The target is the SH2 domain of human Src-like-adapter: WLFEGLGRDKAEELLQLPDTKVGSFMIRESETKKGFYSLSVRHRQVKHYRIFRLPNNWYYISPRLTFQCLEDLVNHYSEVADGLCCVLTTPC

The starting binder is an antibody Fv: VH: QITLKESGPTLVKPTQTLTLTCTVSGFSLTDFDVHWIRQPPGKALEWLGVILTRGITFYNAAFMSRLTITKDNSKNQVVLTMNNMDPVDTATYYCARTLEFEFALAYWGQGTLVTVSS VL: DIQMTQSPSSLSASVGDRVTITCKASQDIDYDLAWYQQKPGKAPKLLIYDADKLQTGVPDRFSGSGYGTDFTFTISSLQPEDIATYFCQQYTELPFTFGQGTKLEIK

Predicted structure:
Amino acid sequence: WLFEGLGRDKAEELLQLPDTKVGSFMIRESETKKGFYSLSVRHRQVKHYRIFRLPNNWYYISPRLTFQCLEDLVNHYSEVADGLCCVLTTPC
Amino acid sequence: QITLKESGPTLVKPTQTLTLTCTVSGFSLTDFDVHWIRQPPGKALEWLGVILTRGITFYNAAFMSRLTITKDNSKNQVVLTMNNMDPVDTATYYCARTLEFEFALAYWGQGTLVTVSS
Amino acid sequence: DIQMTQSPSSLSASVGDRVTITCKASQDIDYDLAWYQQKPGKAPKLLIYDADKLQTGVPDRFSGSGYGTDFTFTISSLQPEDIATYFCQQYTELPFTFGQGTKLEIK
């Protein structure tokens, strides 16, 4: 599910392909700033969420919950939407 | 309605410890981080630190040795403590909260001016 | 730390003018830039976030653009109530850092 150097426009193109489902998603590394990530998710349209990286290298999307790594973030939101537009279902 | 309000002394002598309280309403401290920012008169804003929902803190390195942020979720209060105040610390102090899912500071307290002088 | 540099530091314009303020980041901050308005004696007010998104309740004469290190804030038609200091802020990483501000006056 991790894509390096992929921008918002390309993410939207890939997540809108005919065989993608609701909850299809990817983690994108910023094109211009290495080590910085976003989550892109297909619902009715593609939604983008910035993944904030804390000084201790923990991550979060919502202030309510921080994650030690990207895998834990993906696992959490694959089990419950927890404020996202939908549950993460299928890696793109 | 989301509000934040800073309270505490407006005059502090050099070397004394400043304690400011941010009282929040319209949201829970278990759901959002609270940031402290200051603005010296006529100067740029300076970010001081943040307390996360679970109580972990991060501080601006320039202030880290004399800055402590704590909170009491049940009282809706976040407390800033800054030791060894100096006249250069004269500023308006703000607490602020981000948007959900975006990290821009959307909600600010009115600010409190703290003057450090003999 | 990421340094934010604004230009110009002050600006004088007439009602109805198009006003442009620029902000440069010392490092790539992607889209993680906000613009604030601050009137004398008041707290900052968020106008723009994510470089180009208008905060709820902000008039559409305000806009932002940019990506990476170079960002622009525009008032399409200056109004008398727009007298304020404007500043940018990066939020890609802690510590959050702010531009020094642009003081806007009306002729």
């Amino acid at each position: 599910w991790l894509f390096e150097g992929l921008g918002r426009d390309k993410a939207e193109e890939l997540l809108q392909l005919p065989d993608t489902k609701v909850g299809s998603f990817m983690i994108r590394e910023s094109e211009t700033k290495k080590g910085f990530y976003s989550l892109s998710v297909r619902h009715r349209q593609v939604k983008h969420y910035r993944i904030f990286r804390l000084p201790n290298n923990w991550y979060y999307i919502s202030p309510r919950l921080t994650f030690q790594c990207l895998e834990d973030l993906v696992n959490h939101y694959s089990e419950v939407a927890d404020g996202l537009c939908c549950v993460l279902t299928t890696p793109c | 309605q989301i509000t934040l309000k800073e309270s505490g002394p407006t005059l502090v002598k050099p070397t004394q410890t400043l304690t400011l309280t941010c009282t929040v309403s319209g949201f829970s401290l278990t759901d959002f981080d609270v940031h402290w920012i200051r603005q010296p008169p006529g100067k740029a804003l300076e970010w001081l630190g943040v307390i996360l929902t679970r109580g972990i803190t991060f501080y601006n390195a320039a202030f880290m040795s004399r800055l402590t942020i704590t909170k009491d979720n049940s009282k809706n209060q976040v407390v800033l403590t800054m030791n060894n105040m100096d006249p250069v610390d004269t500023a308006t102090y703000y607490c602020a909260r981000t948007l959900e899912f975006e990290f821009a500071l959307a909600y600010w307290g009115q600010g409190t001016l703290v003057t450090v002088s003999s | 730390d990421i340094q934010m540099t604004q230009s110009p530091s002050s600006l004088s314009a007439s009602v109805g003018d198009r006003v442009t303020i620029t902000c440069k980041a010392s490092q790539d901050i992607d889209y993680d830039l906000a613009w604030y308005q601050q009137k004398p004696g008041k707290a900052p007010k968020l106008l723009i976030y994510d470089a180009d998104k208008l905060q709820t309740g902000v008039p559409d004469r305000f806009s932002g653009s940019g990506y990476g290190t170079d960002f622009t804030f525009t008032i399409s038609s200056l109004q008398p109530e727009d007298i304020a200091t404007y500043f940018c802020q990066q939020y890609t990483e802690l510590p959050f850092t702010f531009g020094q501000g642009t003081k806007l006056e009306i002729k």

The site centres on target strand residues Y49, R50, F52, L54 and Y60. VH covers much of this surface, plus the loops around N56, P63 and L84. VL shares R50 and F52 and reaches loop residue K33 and helix residue R8.

Numbering is sequential along each chain. Binder residues carry VH or VL, and unprefixed residues are the target's. All structures and binding outcomes here are computed, not measured. Each trial is compared with the baseline, the best design so far.

## Trial 1: VH F58W

VH F58, in CDR-H2, rests against L54, P55 and N56. After the substitution, the binder is predicted to hold the target about as tightly as the baseline does. Tryptophan covers the same three residues, so its extra ring apparently finds little new surface. Phenylalanine stays.

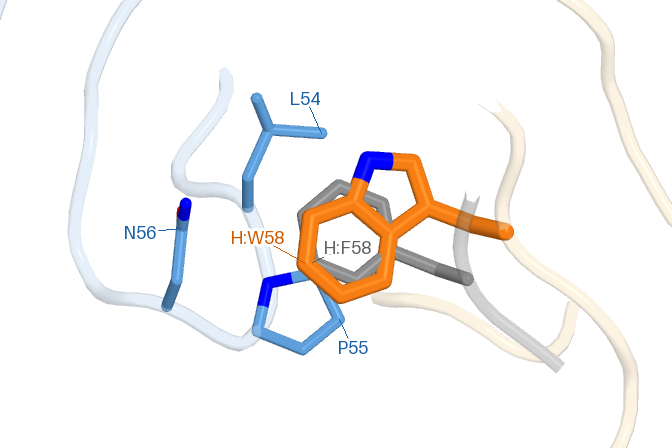
VH F58W beside L54, P55 and N56, with the old side chain gray, the new one orange and target residues blue. These views use one predicted model apiece and draw its polar contacts as dashes; only those that persist from model to model count as bonds in the text.

## Trial 2: VH F101L/VL T92D/VL P95S

VH F101, in CDR-H3, sits among Y49, I61, S62, G83 and L84. In CDR-L3, VL T92 grazes K33, F36 and F52, while VL P95 makes no steady contact. The model says these substitutions greatly weaken the interface. No reliable bound structure emerges. Lost aromatic packing or a loosened CDR-L3 could be responsible, but the effects cannot be separated.

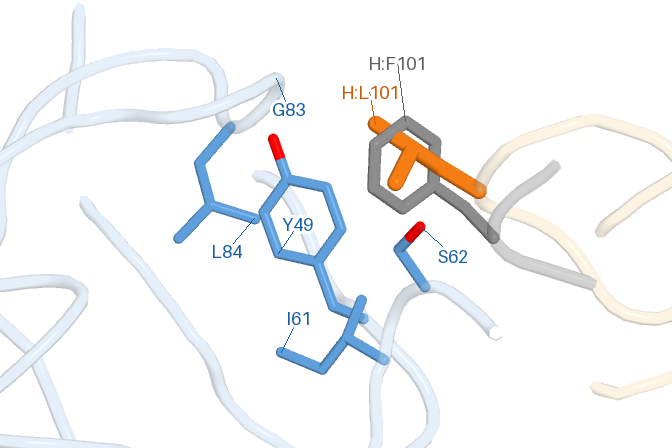
VH F101L with Y49, I61, S62, G83 and L84.

## Trial 3: VL Y31W

VL Y31, in CDR-L1, lies against R8. The predicted binding call is no change. Tryptophan contacts S38 and R50 instead, and the salt bridge from VL D50 to R8 disappears. It looks like an even trade and is not kept.

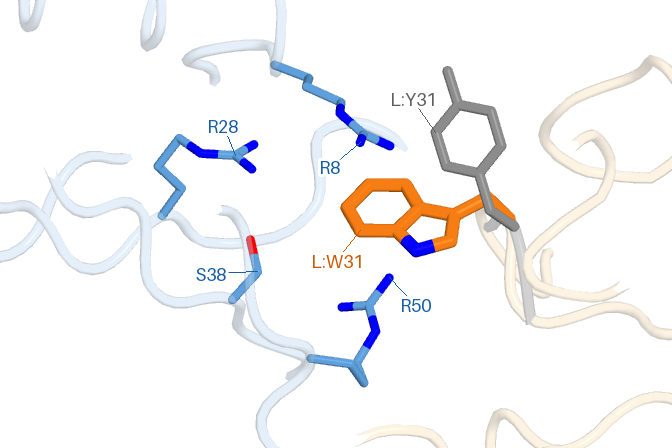
VL Y31W with R8, R28, S38 and R50.

## Trial 4: VH F103P/VL T92S

VH F103, in CDR-H3, covers R50, F52 and Y60, while VL T92 only brushes the target. If this pair is introduced, the predicted verdict is severe impairment. The binder can no longer be placed with confidence. Proline removes a central side chain and may distort the loop, though it is not tested alone.

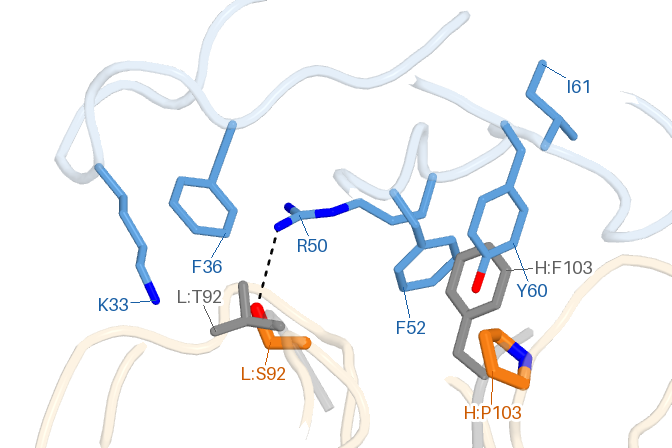
VH F103P/VL T92S with K33, F36, R50, F52 and Y60.

## Trial 5: VH D31E

VH D31, in CDR-H1, leans on R64. The modelled effect of lengthening it is neutral. Glutamate keeps the same charge and the same contact, which probably explains why. The starting design remains the baseline.

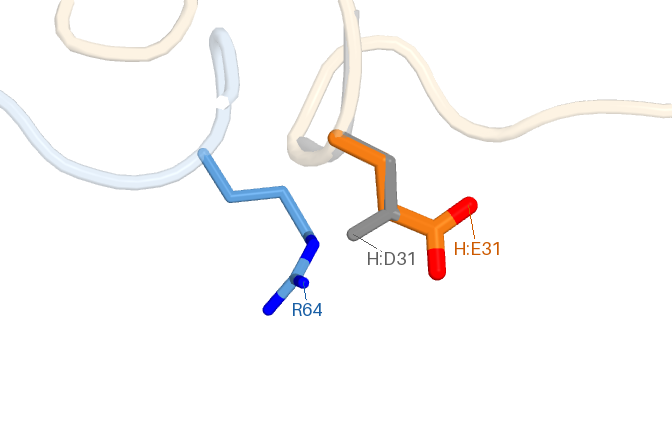
VH D31E beside R64.

## Trial 6: VH I56E

VH I56, in CDR-H2, has no consistent partner on the target. With glutamate there, the binder is predicted to hold on more tightly. VH E56 hydrogen-bonds to N56, which isoleucine's hydrocarbon side chain cannot do, and this is the likely source of the gain. VH I56E joins the baseline.

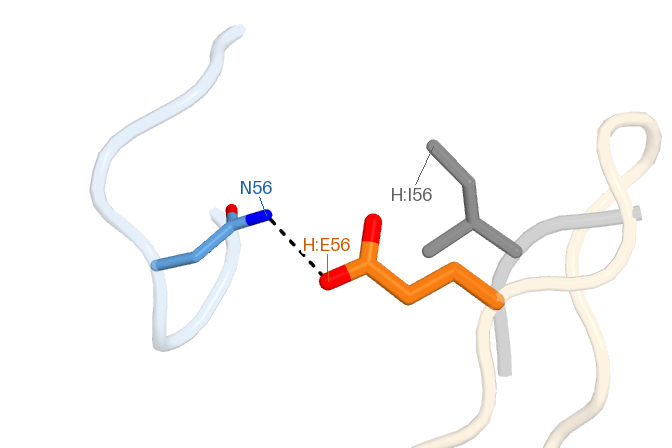
VH I56E beside target N56.

## Trial 7: VH R54K/VL T92D

VH R54, in CDR-H2, skims W58 and T66, and VL T92 now rests on K33. The model says the pair weakens the interface. VL D92 forms a salt bridge with K33, but VH K54 has no steady contact, and the hydrogen bonds from VH D33 to Y60 and VH E56 to N56 vanish. Those losses may outweigh the new charge pair.

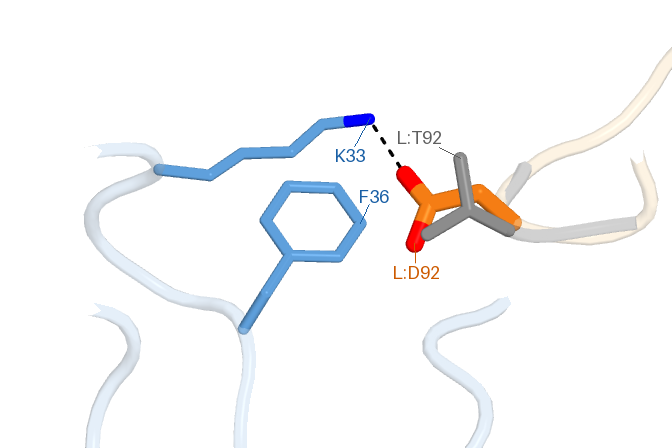
VL T92D with K33 and F36.

## Trial 8: VH E56T/VH F103W/VL D30S

VH E56 bonds to N56, VH F103 covers R50, F52 and Y60, and VL D30 in CDR-L1 forms a salt bridge with R50. The computed binding call is a large loss. Tryptophan adds contacts with I51 and I61 and a hydrogen bond to Y60. However, threonine lets go of N56, and serine offers R50 only a neutral hydrogen bond. Either those polar losses or central crowding could explain the result.

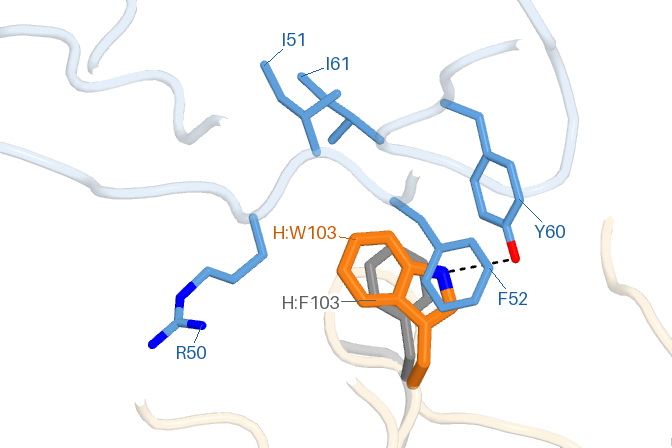
VH F103W with R50, I51, F52, Y60 and I61.

## Trial 9: VH D33N/VL D32N/VL T92S

VH D33 in CDR-H1 hydrogen-bonds to Y60, VL D32 in CDR-L1 forms a salt bridge with R50, and VL T92 touches K33. With all three replaced, the predicted verdict is improvement, and they enter the baseline.

VL N32 hydrogen-bonds to R50, VL S92 stays against K33, and VH N33 only grazes Y60 and P63. VH F103 picks up I51, while VL Y31 moves from R8 to R50. These contacts do not clearly explain the gain. They do show serine fitting at VL 92, which points toward proline as the problem in trial 4.

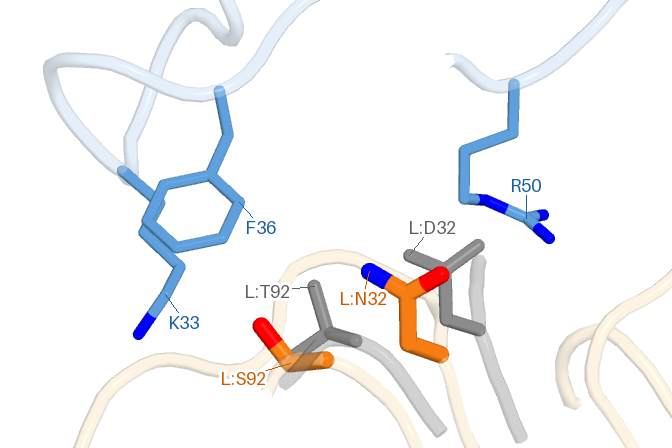
VL D32N/VL T92S with K33, F36 and R50.

## Trial 10: VH F103Q/VL S92D

VH F103 now spans R50, I51, F52 and Y60, and VL S92 contacts K33. The predicted effect on binding is neutral, so the baseline stands. Glutamine retains F52 and Y60 and hydrogen-bonds to the latter, while aspartate forms a salt bridge with K33. New polar contacts seem to offset the reduced packing.

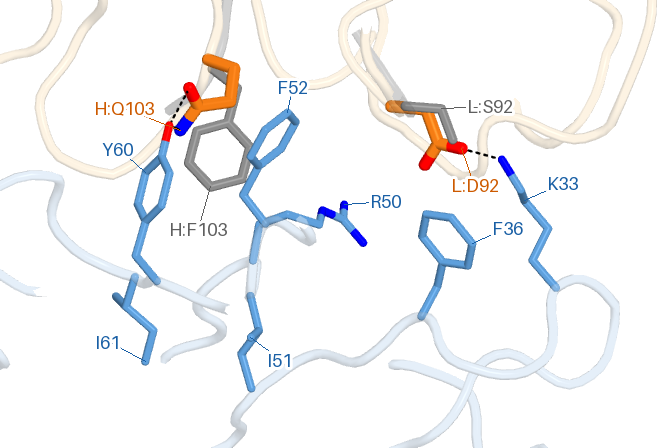
VH F103Q/VL S92D with K33, R50, F52 and Y60.

## Trial 11: VH F32V/VH T53Q/VH R54Y

VH F32 in CDR-H1 and VH T53 in CDR-H2 both press on P63, with the threonine also bonding to its backbone. VH R54 brushes R64 and L65. After these substitutions, the binder is expected to hold on far more loosely. Glutamine bonds to the backbone of P63, R64 and L65, but valine nearly loses P63, tyrosine stays peripheral, and VH F101 loses Y49. Disturbed packing may cost more than the added bonds return.

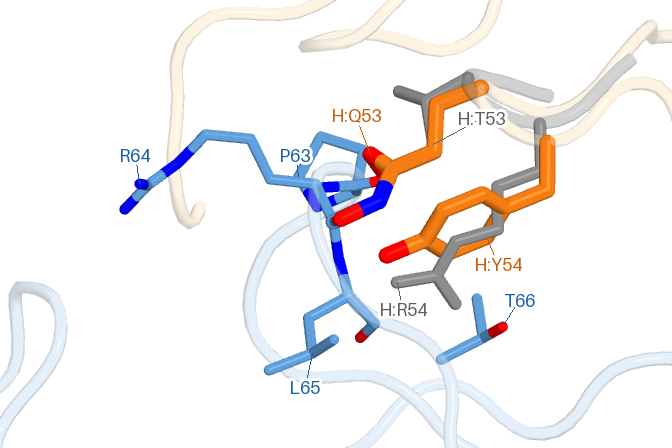
VH T53Q/VH R54Y with P63, R64, L65 and T66.

## Trial 12: VH T53W/VL S92A

VH T53 holds P63, and VL S92 sits against K33. The model says this pair weakens the interface sharply. Tryptophan keeps the backbone bond and spreads onto R64 and L65, alanine shifts to F36, and VH E100 loses its hydrogen bond to S62. Together with trial 11, this suggests bulk suits VH 53 poorly, although neither trial isolates it.

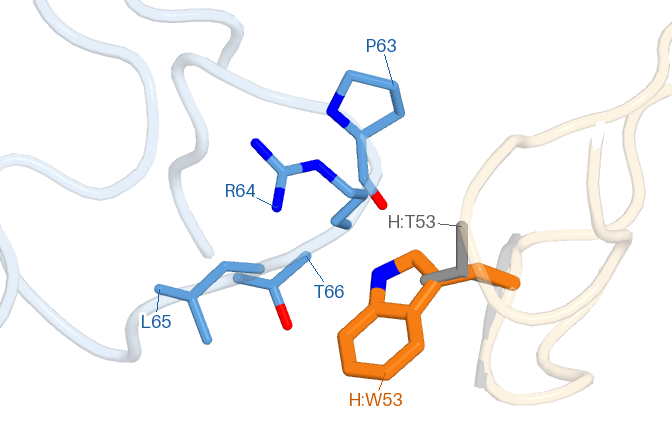
VH T53W with P63, R64, L65 and T66.

## Trial 13: VH N33G/VH F103Q/VL Y91D

VH N33 grazes Y60 and P63, VH F103 covers the central strands, and VL Y91 in CDR-L3 just reaches R50 and F52. The modelled binding call is no change, and nothing is kept. VL D91 engages R50 through a salt bridge and a backbone hydrogen bond, and VH Q103 bonds to Y60. Meanwhile VH T53 loses its packing against P63 and VH E56 its bond to N56, plausibly cancelling the benefit.

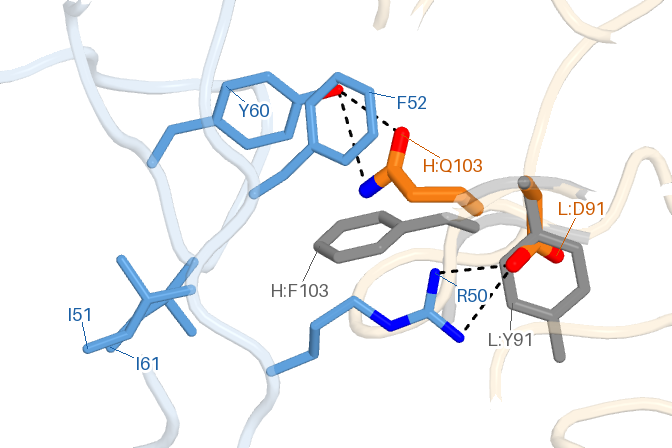
VH F103Q/VL Y91D with R50, F52 and Y60.

## Trial 14: VH F58Y

VH F58 lies across L54, P55 and N56. If tyrosine is introduced, the expected verdict is no change. The ring stays on L54 and P55 and gains a hydrogen bond to N56, which may merely replace one to water. All three aromatics tried here appear comparable, and phenylalanine stays.

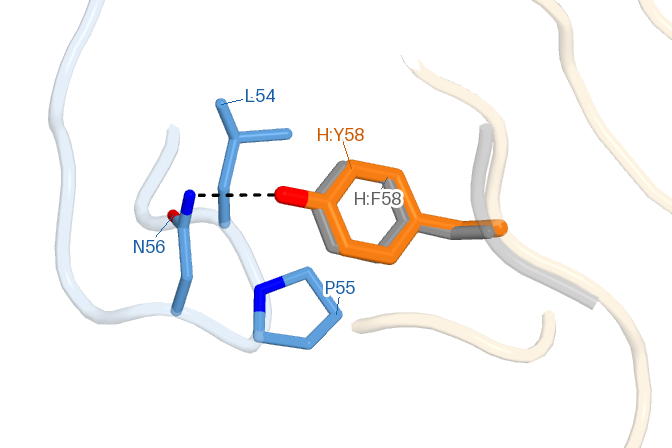
VH F58Y with L54, P55 and N56.

## Trial 15: VL E93W

VL E93, in CDR-L3, forms a salt bridge with K33 and rests on F36. The predicted effect on binding is a large reduction. No dependable bound structure remains to inspect. Tryptophan removes the charge partner for K33 and adds considerable bulk, and either could be the cause.

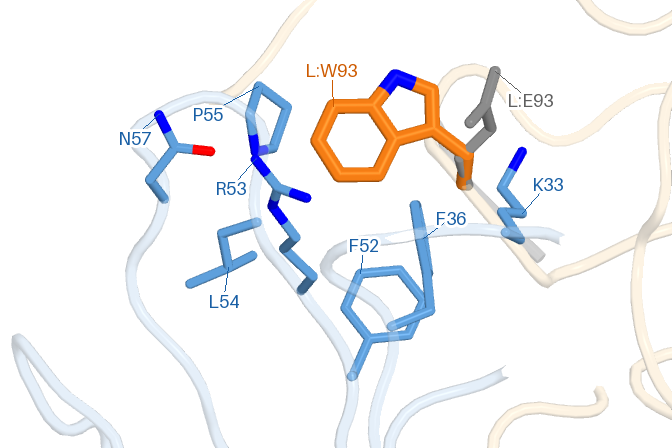
VL E93W with K33, F36, F52 and nearby target residues.

## Trial 16: VH F32Q

VH F32 sits against P63. With glutamine in its place, the binder is predicted to hold on more loosely. The new side chain hardly reaches P63, and VH E100 loses its bond to S62. Aromatic rings pack well against proline, and neither glutamine nor the earlier valine appears to reproduce that fit.

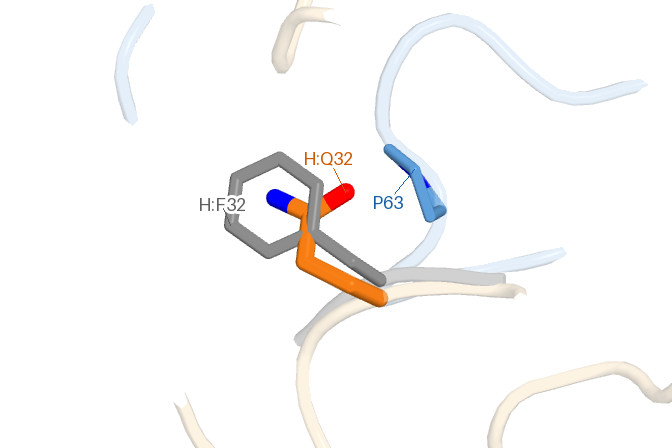
VH F32Q beside P63.

## Trial 17: VH F103Q/VL Y91D

VH F103 contacts R50, I51, F52 and Y60, while VL Y91 only skims R50 and F52. The model says this pair strengthens the interface, and it joins the baseline.

Glutamine lies against R50, F52 and Y60 and hydrogen-bonds to Y60. Aspartate gives R50 a salt bridge and a backbone hydrogen bond, apparently taking over from VL Y31 and VL D50, which lose their contacts with it. Trial 13 differs only by VH N33G, so the glycine evidently masks this pair's benefit.

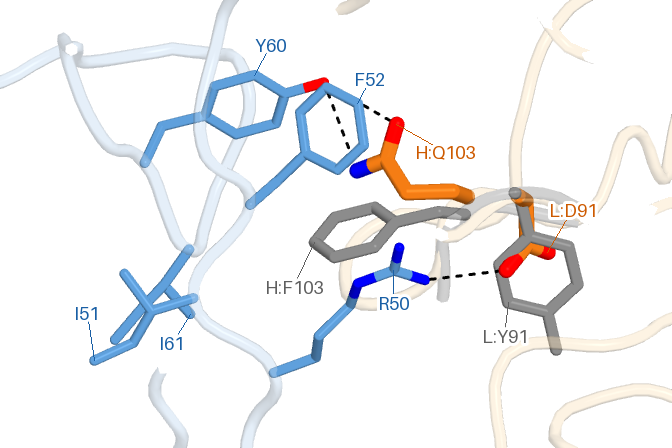
VH F103Q/VL Y91D with R50, I51, F52, Y60 and I61.

## Trial 18: VL D91Y/VL S92T

VL D91 pairs with R50, and VL S92 hydrogen-bonds to K33 and, through its backbone, to R50. The computed binding call is a loss. Tyrosine only brushes F52, threonine makes only glancing contacts, and VH Q103 comes off R50. This supports a role for the polar network around R50, without showing which substitution matters more.

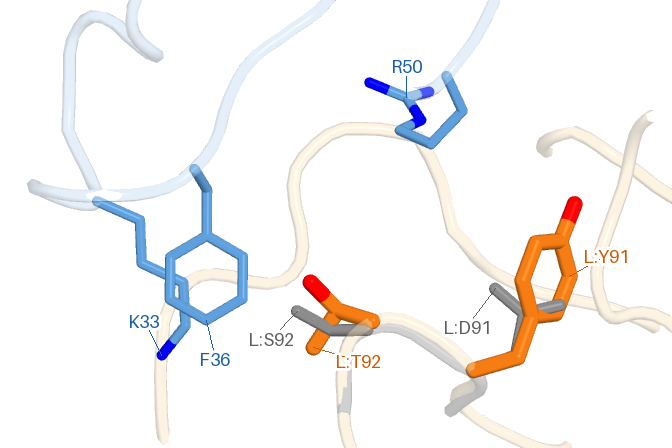
VL D91Y/VL S92T with K33, F36 and R50.

## The resulting design

The best design comes from trial 17 and carries VH D33N/VH I56E/VH F103Q and VL D32N/VL Y91D/VL T92S. It is predicted to bind far better than the start, with a confidently modelled interface.

Its sequence is: VH: QITLKESGPTLVKPTQTLTLTCTVSGFSLTDFNVHWIRQPPGKALEWLGVILTRGETFYNAAFMSRLTITKDNSKNQVVLTMNNMDPVDTATYYCARTLEFEQALAYWGQGTLVTVSS VL: DIQMTQSPSSLSASVGDRVTITCKASQDIDYNLAWYQQKPGKAPKLLIYDADKLQTGVPDRFSGSGYGTDFTFTISSLQPEDIATYFCQQDSELPFTFGQGTKLEIK

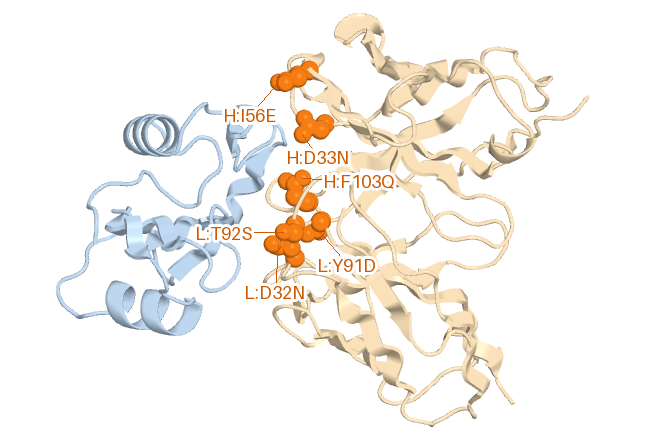
The final complex, with the target pale blue, the binder pale orange and side chains that differ from the start as orange spheres.

## What this target wants

At the centre, the predictions favor polar partners for R50 and Y60: aspartate at VL 91, asparagine at VL 32, glutamine at VH 103, and asparagine at VH 33, which bonds to Y60 in the final model. These substitutions arrive in groups, so their individual shares are uncertain. Toward the edges, the favored residues are glutamate at VH 56 for N56, and serine at VL 92 with glutamate at VL 93 for K33.

The favored design also keeps its hydrophobic contacts. VH F101 sits between Y49, I61 and L84, VL L94 and VL F96 meet F52, and an aromatic at VH 58 covers L54 and P55. Near P63, phenylalanine at VH 32 and the compact threonine at VH 53 fare best.

The predictions argue directly against tryptophan at VL 93, glutamine at VH 32 and glycine at VH 33. Grouped trials also cast doubt on bulk at VH 53, leucine at VH 101, and proline or tryptophan at VH 103. Extra contacts at one position often bring no predicted gain when existing ones are lost elsewhere.